Designing an antibody Fv against arsenate reductase

A lone cysteine sits in a loop of bacterial arsenate reductase, the enzyme that converts arsenate to arsenite. That loop, with neighbouring loops and helices, forms the site for our antibody Fv. None of these binders has been made or tested: structures and outcomes alike are computed.

Target sequence: MKNQILHNPRCSKSRAALELLNQREVDVAVVDYQQNPPGKDELREILRLLDKKPLEVIRVNDGLFSELGLAEDNGYSDEQWLDVLAAHPGLLERPIVIYNGKAAIGRPIENVMAIL

Starting design: VH: DVQLQESGPSLVKPSQTLSLTCSVTGDSISRGGWSWIRKFPGNRLEYMGYVEDGGSTFYNPSLKSRISITRDTSKNQYYLDLNSVTTEDTATYYCANGHLEYWGQGTLVTVSA VL: DIVLTQSPATLSVTPGNSVSLSCRASQSIDIFLHWYQQKSHESPRLLIKYASKLESGIPSRFRGRGRGTRFRLSINSVETEDFGMYFCQQNLSDLLTFGGGTKLEIK

HC and LC mark the binder's heavy and light chains, each numbered sequentially rather than by an antibody scheme. Every step alters the incumbent, the best design so far, which stays unless replaced.

1. LC L92, in CDR-L3, rests against target I109 and E110. Does LC L92F cost us any binding? Result: Yes, predicted binding weakens. Phenylalanine keeps both neighbours, but HC E52 loses its salt bridge to target R107, and LC F32 loses touch with target M113. The larger ring may shift how this design sits.

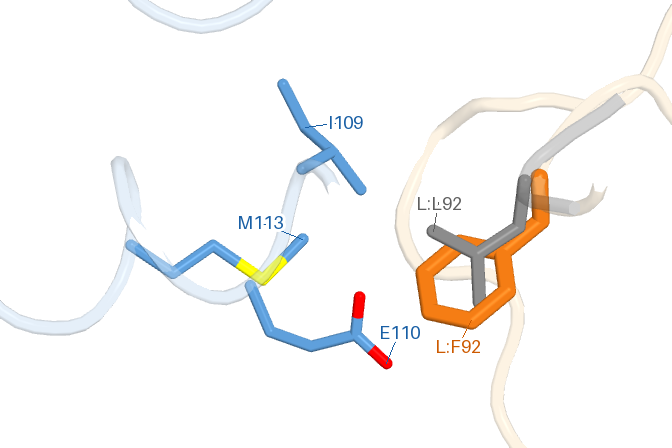
LC L92F, with the old side chain gray, the new one orange, and target I109, E110 and M113 blue. These views use one predicted model apiece and draw its polar contacts as dashes; some don't hold up in repeat predictions, and the text doesn't count them.

2. HC R31, in CDR-H1, lies against the like-charged target R10 and makes a backbone hydrogen bond to it; LC S52, in CDR-L2, grazes target Q23. True or false: HC R31Q + LC S52L boosts affinity? Result: False; predicted affinity stays about level. The contacts persist without the repulsion, yet the pair brings no net benefit.

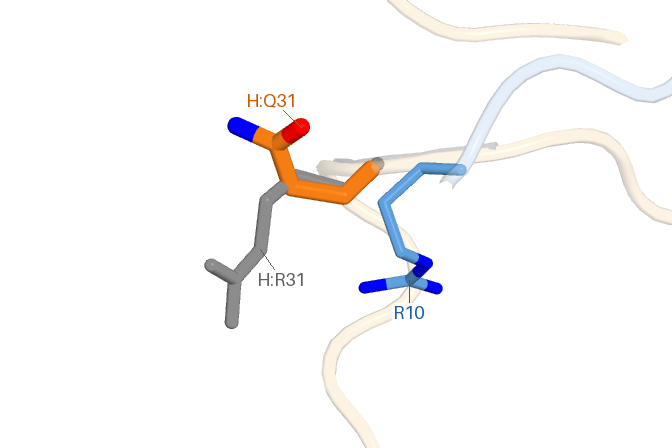
HC R31Q beside target R10.

3. HC D53, in CDR-H2, has a salt bridge with target R94 and a backbone hydrogen bond to target R59. What's the verdict on HC D53G? Result: Unfavourable, with far weaker predicted binding. No reliable pose emerges. Glycine removes the charge that probably anchors this loop and may also loosen its backbone.

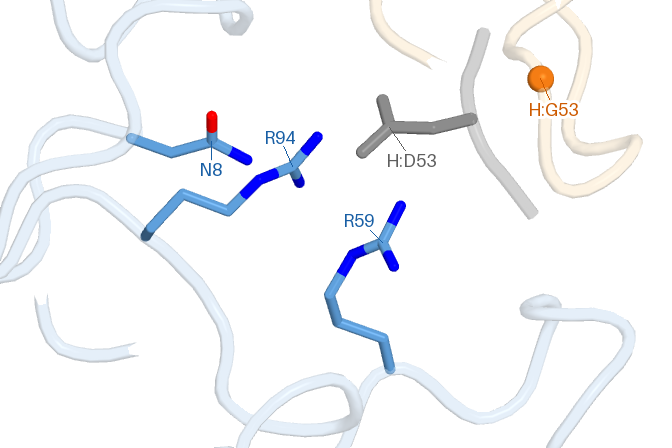
HC D53G, laid onto the incumbent's pose, with target N8, R59 and R94.

4. HC H99, in CDR-H3, touches target S12 and R15, hydrogen bonding to the latter. Should we expect HC H99Y to improve the binder? Result: No, expect no meaningful difference. Tyrosine only leans on target R15, suggesting that histidine's other contacts are modest or replaceable.

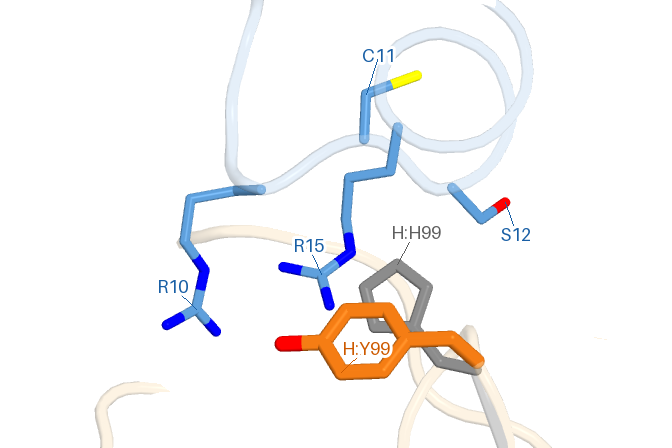
HC H99Y with target R10, C11, S12 and R15.

5. HC D27, in CDR-H1, forms a salt bridge with target R10. Does the HC D27Q variant bind less or more avidly than the incumbent? Result: Far less avidly, by prediction. The binder cannot be placed with confidence, probably because a neutral amide is a poor substitute for an acid facing arginine.

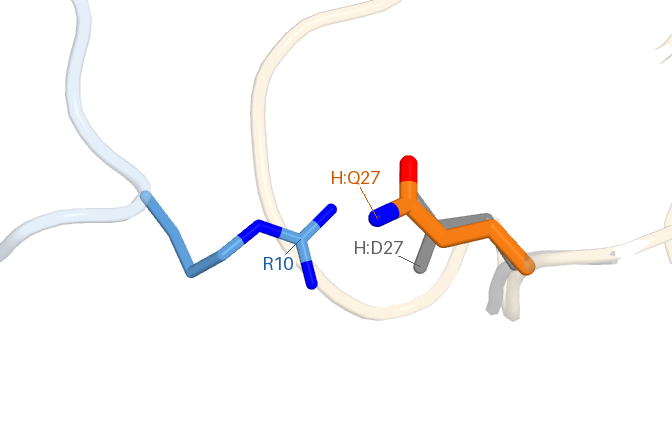
HC D27Q, laid onto the incumbent's pose, with target R10.

6. LC D94, in CDR-L3, pairs its charge with target K13. Would the LC D94N variant bind less well? Result: Yes, it is expected to bind much less well. Its placement becomes uncertain. Asparagine nearly matches aspartate in shape, so the charge appears to be what matters.

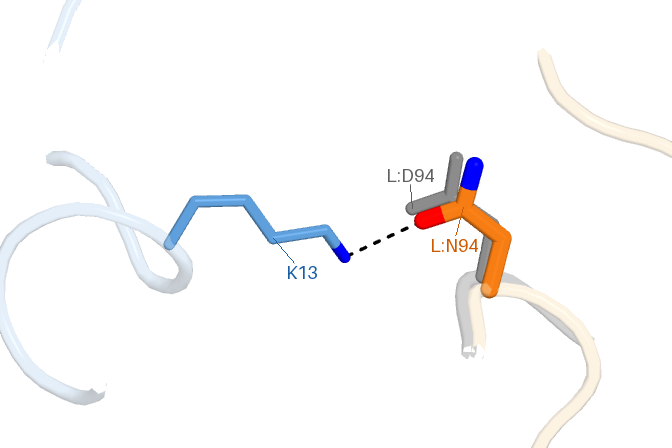
LC D94N beside target K13.

7. HC G98, in CDR-H3, just brushes target S12. Does HC G98D cost us anything? Result: No, it gains predicted binding and becomes the incumbent. Aspartate settles against target S12 and hydrogen bonds to it, apparently using space that glycine leaves empty.

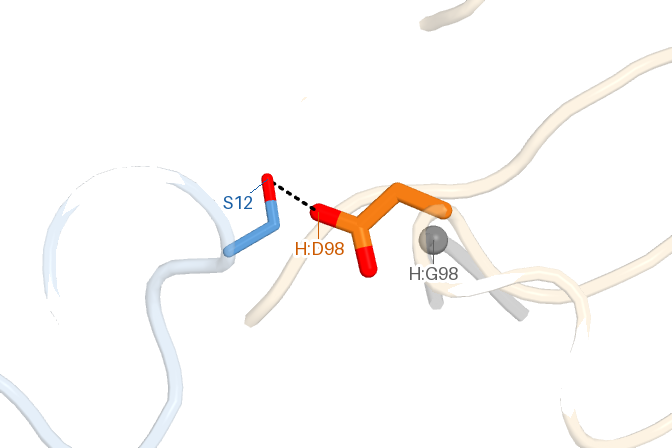
HC G98D beside target S12.

8. LC F32, in CDR-L1, covers target A16, I109 and M113, while LC Y50, in CDR-L2, lies on target A16 and E19 with a backbone hydrogen bond to target Q23. True or false: LC F32L + LC Y50S raises affinity? Result: False; modelled affinity falls sharply. There is no trustworthy pose. Smaller side chains may cover these helices poorly, though neither change can be blamed alone.

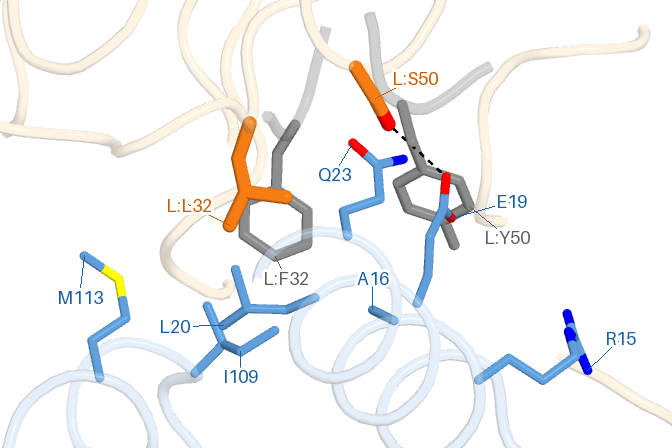
LC F32L + LC Y50S with target A16, E19, Q23, I109 and M113.

9. HC G54, in CDR-H2, hydrogen bonds backbone to backbone with target G63; LC D30, in CDR-L1, forms a salt bridge with target R24 and touches target M113. What's the verdict on HC G54S + LC D30Y? Result: Unfavourable, with a large predicted loss. No convincing complex forms in the model. The missing charge, crowding at the close backbone contact, or both could be responsible.

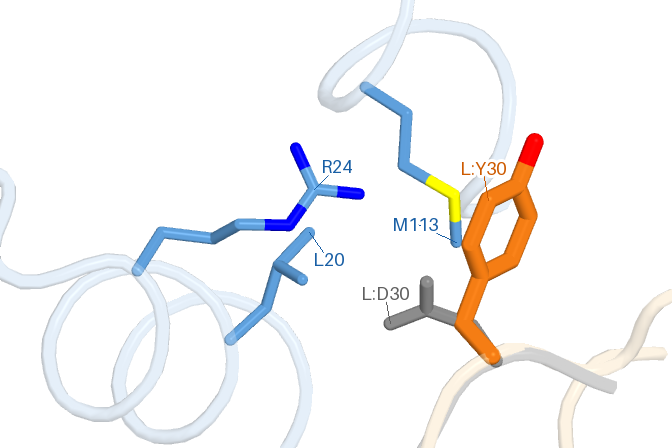
LC D30Y with target L20, R24 and M113.

10. HC R31 still presses against target R10, positive beside positive, though now without its backbone hydrogen bond. Should we expect HC R31L to help? Result: Yes, improvement is expected, and this becomes the incumbent. Leucine keeps the packing and regains the bond. Glutamine also removes the repulsion, with no gain in step 2's pair, so leucine's nonpolar fit along the arginine's stem may matter too.

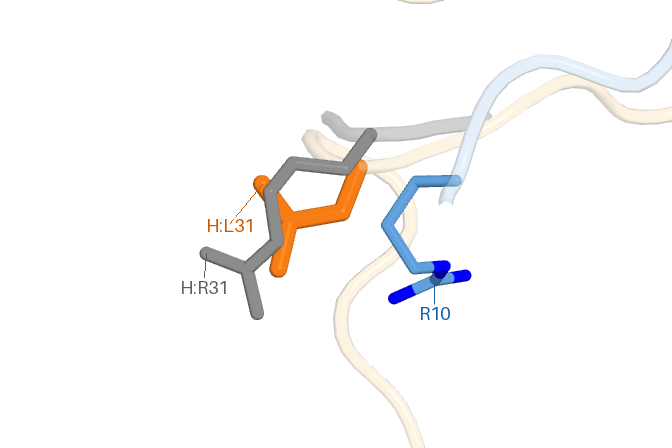
HC R31L beside target R10.

11. HC L31 now meets target R10 through packing and that backbone bond. Does the HC L31W variant bind less or more avidly? Result: Less avidly, in the model. Tryptophan still touches target R10 but lacks the hydrogen bond, perhaps because its bulk displaces the backbone.

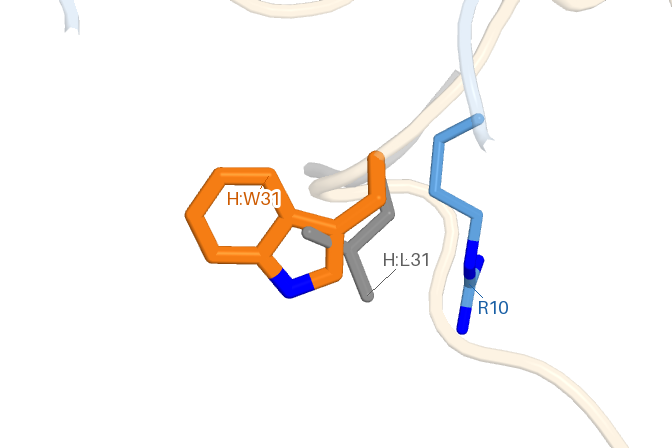
HC L31W beside target R10.

12. HC W34, in CDR-H1, and HC Y50, in CDR-H2, scarcely reach target R10 and K13, respectively. Would HC W34H + HC Y50R bind less well? Result: Yes, far less well by prediction. Histidine makes no lasting contact, and arginine brings positive charge near target K13. HC L31 loses its bond to target R10, and HC E52 its salt bridges to target R94 and R107. Repulsion or poorer support for the loops could explain the disruption.

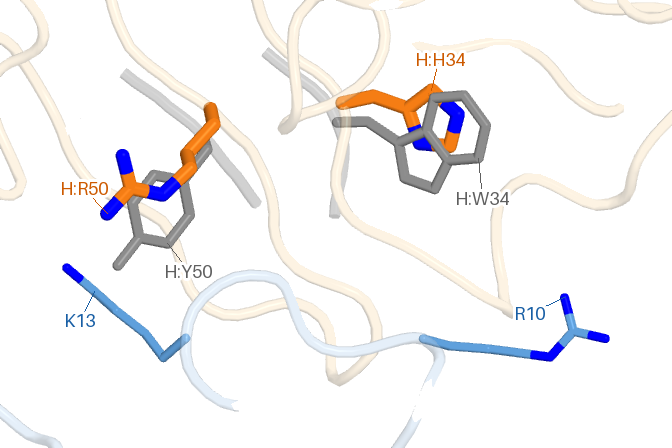
HC W34H + HC Y50R with target R10 and K13.

13. LC D30 pairs with target R24 and rests on target M113. Does LC D30G cost us binding? Result: Yes, a great deal of predicted binding is lost. Glycine holds no steady contact, and relief of a repulsion between framework LC K49 and target R15 does not compensate. The aspartate appears important in itself, consistent with step 9.

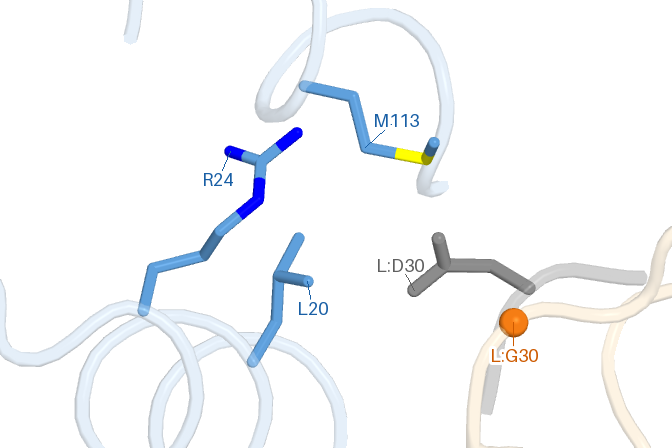
LC D30G with target L20, R24 and M113.

14. LC L92 still touches target I109 and E110, but the incumbent now carries HC G98D + HC R31L. True or false: LC L92F boosts affinity here? Result: False; computed affinity is about unchanged. The ring keeps both contacts and reaches target M113, without the losses seen in step 1. Its effect seems to depend on background, but it helps in neither.

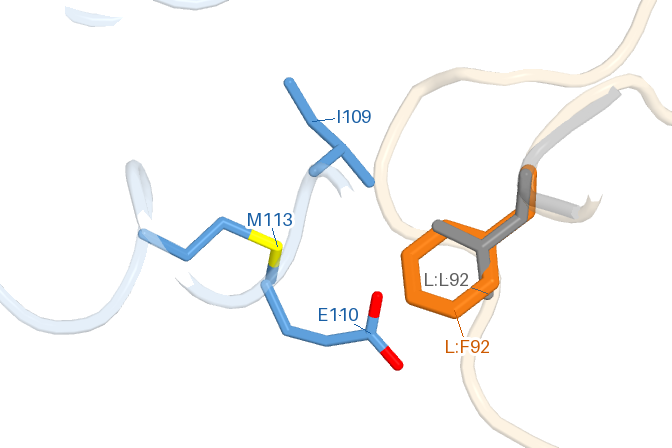
LC L92F with target I109, E110 and M113.

15. In CDR-H2, HC E52 forms salt bridges with target R94 and R107, and HC S56 hydrogen bonds to the backbone of target N61. What's the verdict on HC E52N + HC S56A? Result: Unfavourable, with much weaker modelled binding. Asparagine only skims target R59, alanine merely rests on target N61, and HC D53 loses its backbone bond to target R59. Losing the acid is a plausible cause, but the changes are not tested separately.

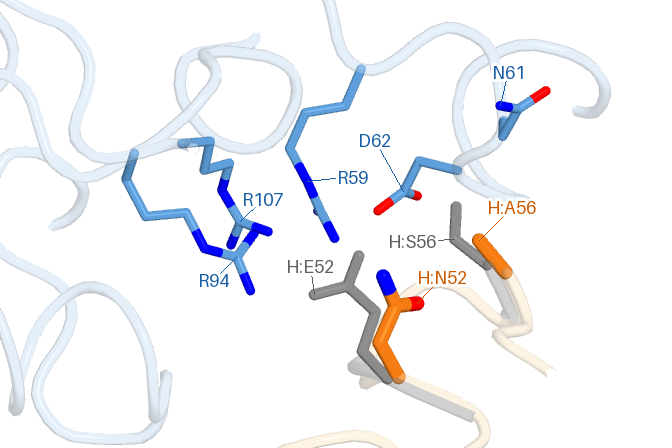
HC E52N + HC S56A with target R59, N61, D62, R94 and R107.

16. LC Y50 lies across target A16 and E19. Should we expect LC Y50N to improve the binder? Result: No, expect a decline. Asparagine reaches target E19 but not A16, suggesting that a ring is useful for covering that small nonpolar side chain.

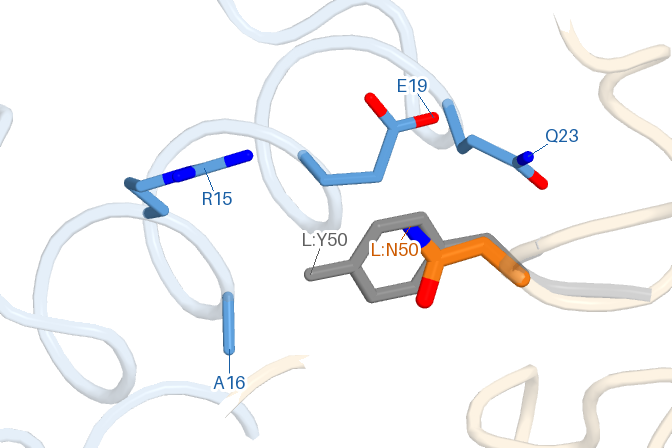
LC Y50N with target R15, A16, E19 and Q23.

17. HC H99 contacts target S12 and R15, and LC Y50 contacts target A16 and E19. Does HC H99D + LC Y50F bind less or more avidly? Result: More avidly, by prediction, and both changes are kept. Phenylalanine preserves the ring's contacts. HC D99 stays against target S12, both it and HC D98 form salt bridges with target R15, and HC D98 gains a hydrogen bond to the target S12 backbone. The repulsion between LC K49 and target R15 disappears, although HC L31 loses its contacts with target R10. Better charge pairing is a likely reason, but neither change earns the credit alone.

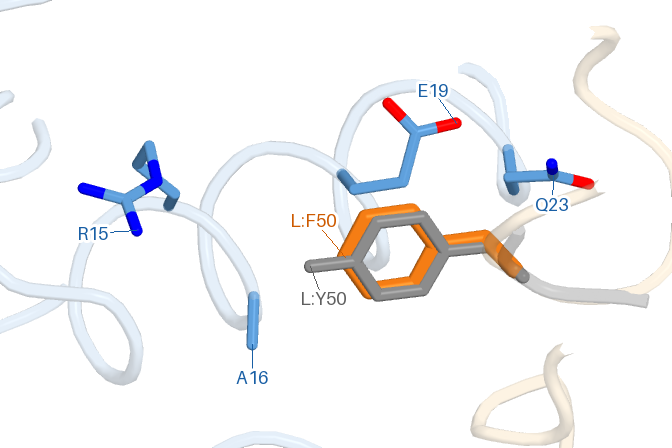
LC Y50F with target R15, A16, E19 and Q23.

The best design carries HC R31L + HC G98D + HC H99D + LC Y50F. It is predicted to bind far better than the start, with a confidently modelled interface.

Final design: VH: DVQLQESGPSLVKPSQTLSLTCSVTGDSISLGGWSWIRKFPGNRLEYMGYVEDGGSTFYNPSLKSRISITRDTSKNQYYLDLNSVTTEDTATYYCANDDLEYWGQGTLVTVSA VL: DIVLTQSPATLSVTPGNSVSLSCRASQSIDIFLHWYQQKSHESPRLLIKFASKLESGIPSRFRGRGRGTRFRLSINSVETEDFGMYFCQQNLSDLLTFGGGTKLEIK

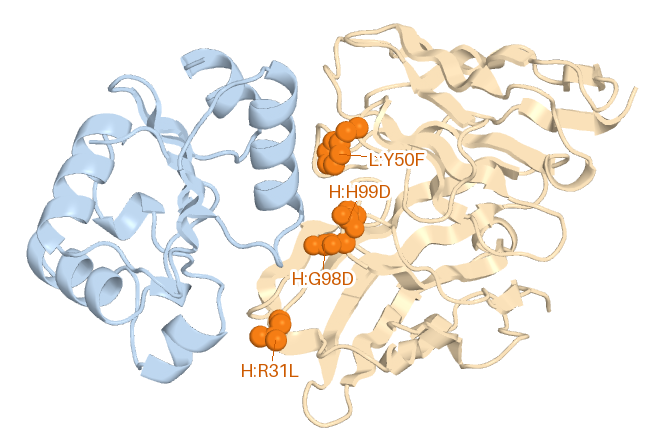
The whole final complex, with the target pale blue, the binder pale orange and side chains that differ from the start as orange spheres.

The predictions favour acids facing this target's many positive charges: HC D27 at target R10, HC E52 and HC D53 among target R59, R94 and R107, LC D94 at target K13, and LC D30 at target R24. In CDR-H3, HC D98 and HC D99 extend the pattern to target S12 and R15. Target E19 reverses it, pairing with LC K53.

Over the helices, they favour an aromatic ring at LC 50, probably another at LC 32, and nothing larger than leucine is needed at LC 92. Leucine also fares best of the residues tried at HC 31, although its contacts do not persist in the final model. The predictions advise against neutralising or deleting the paired acids, shrinking the rings over target A16, or placing tryptophan at HC 31, and, less certainly, against adding positive charge near target K13.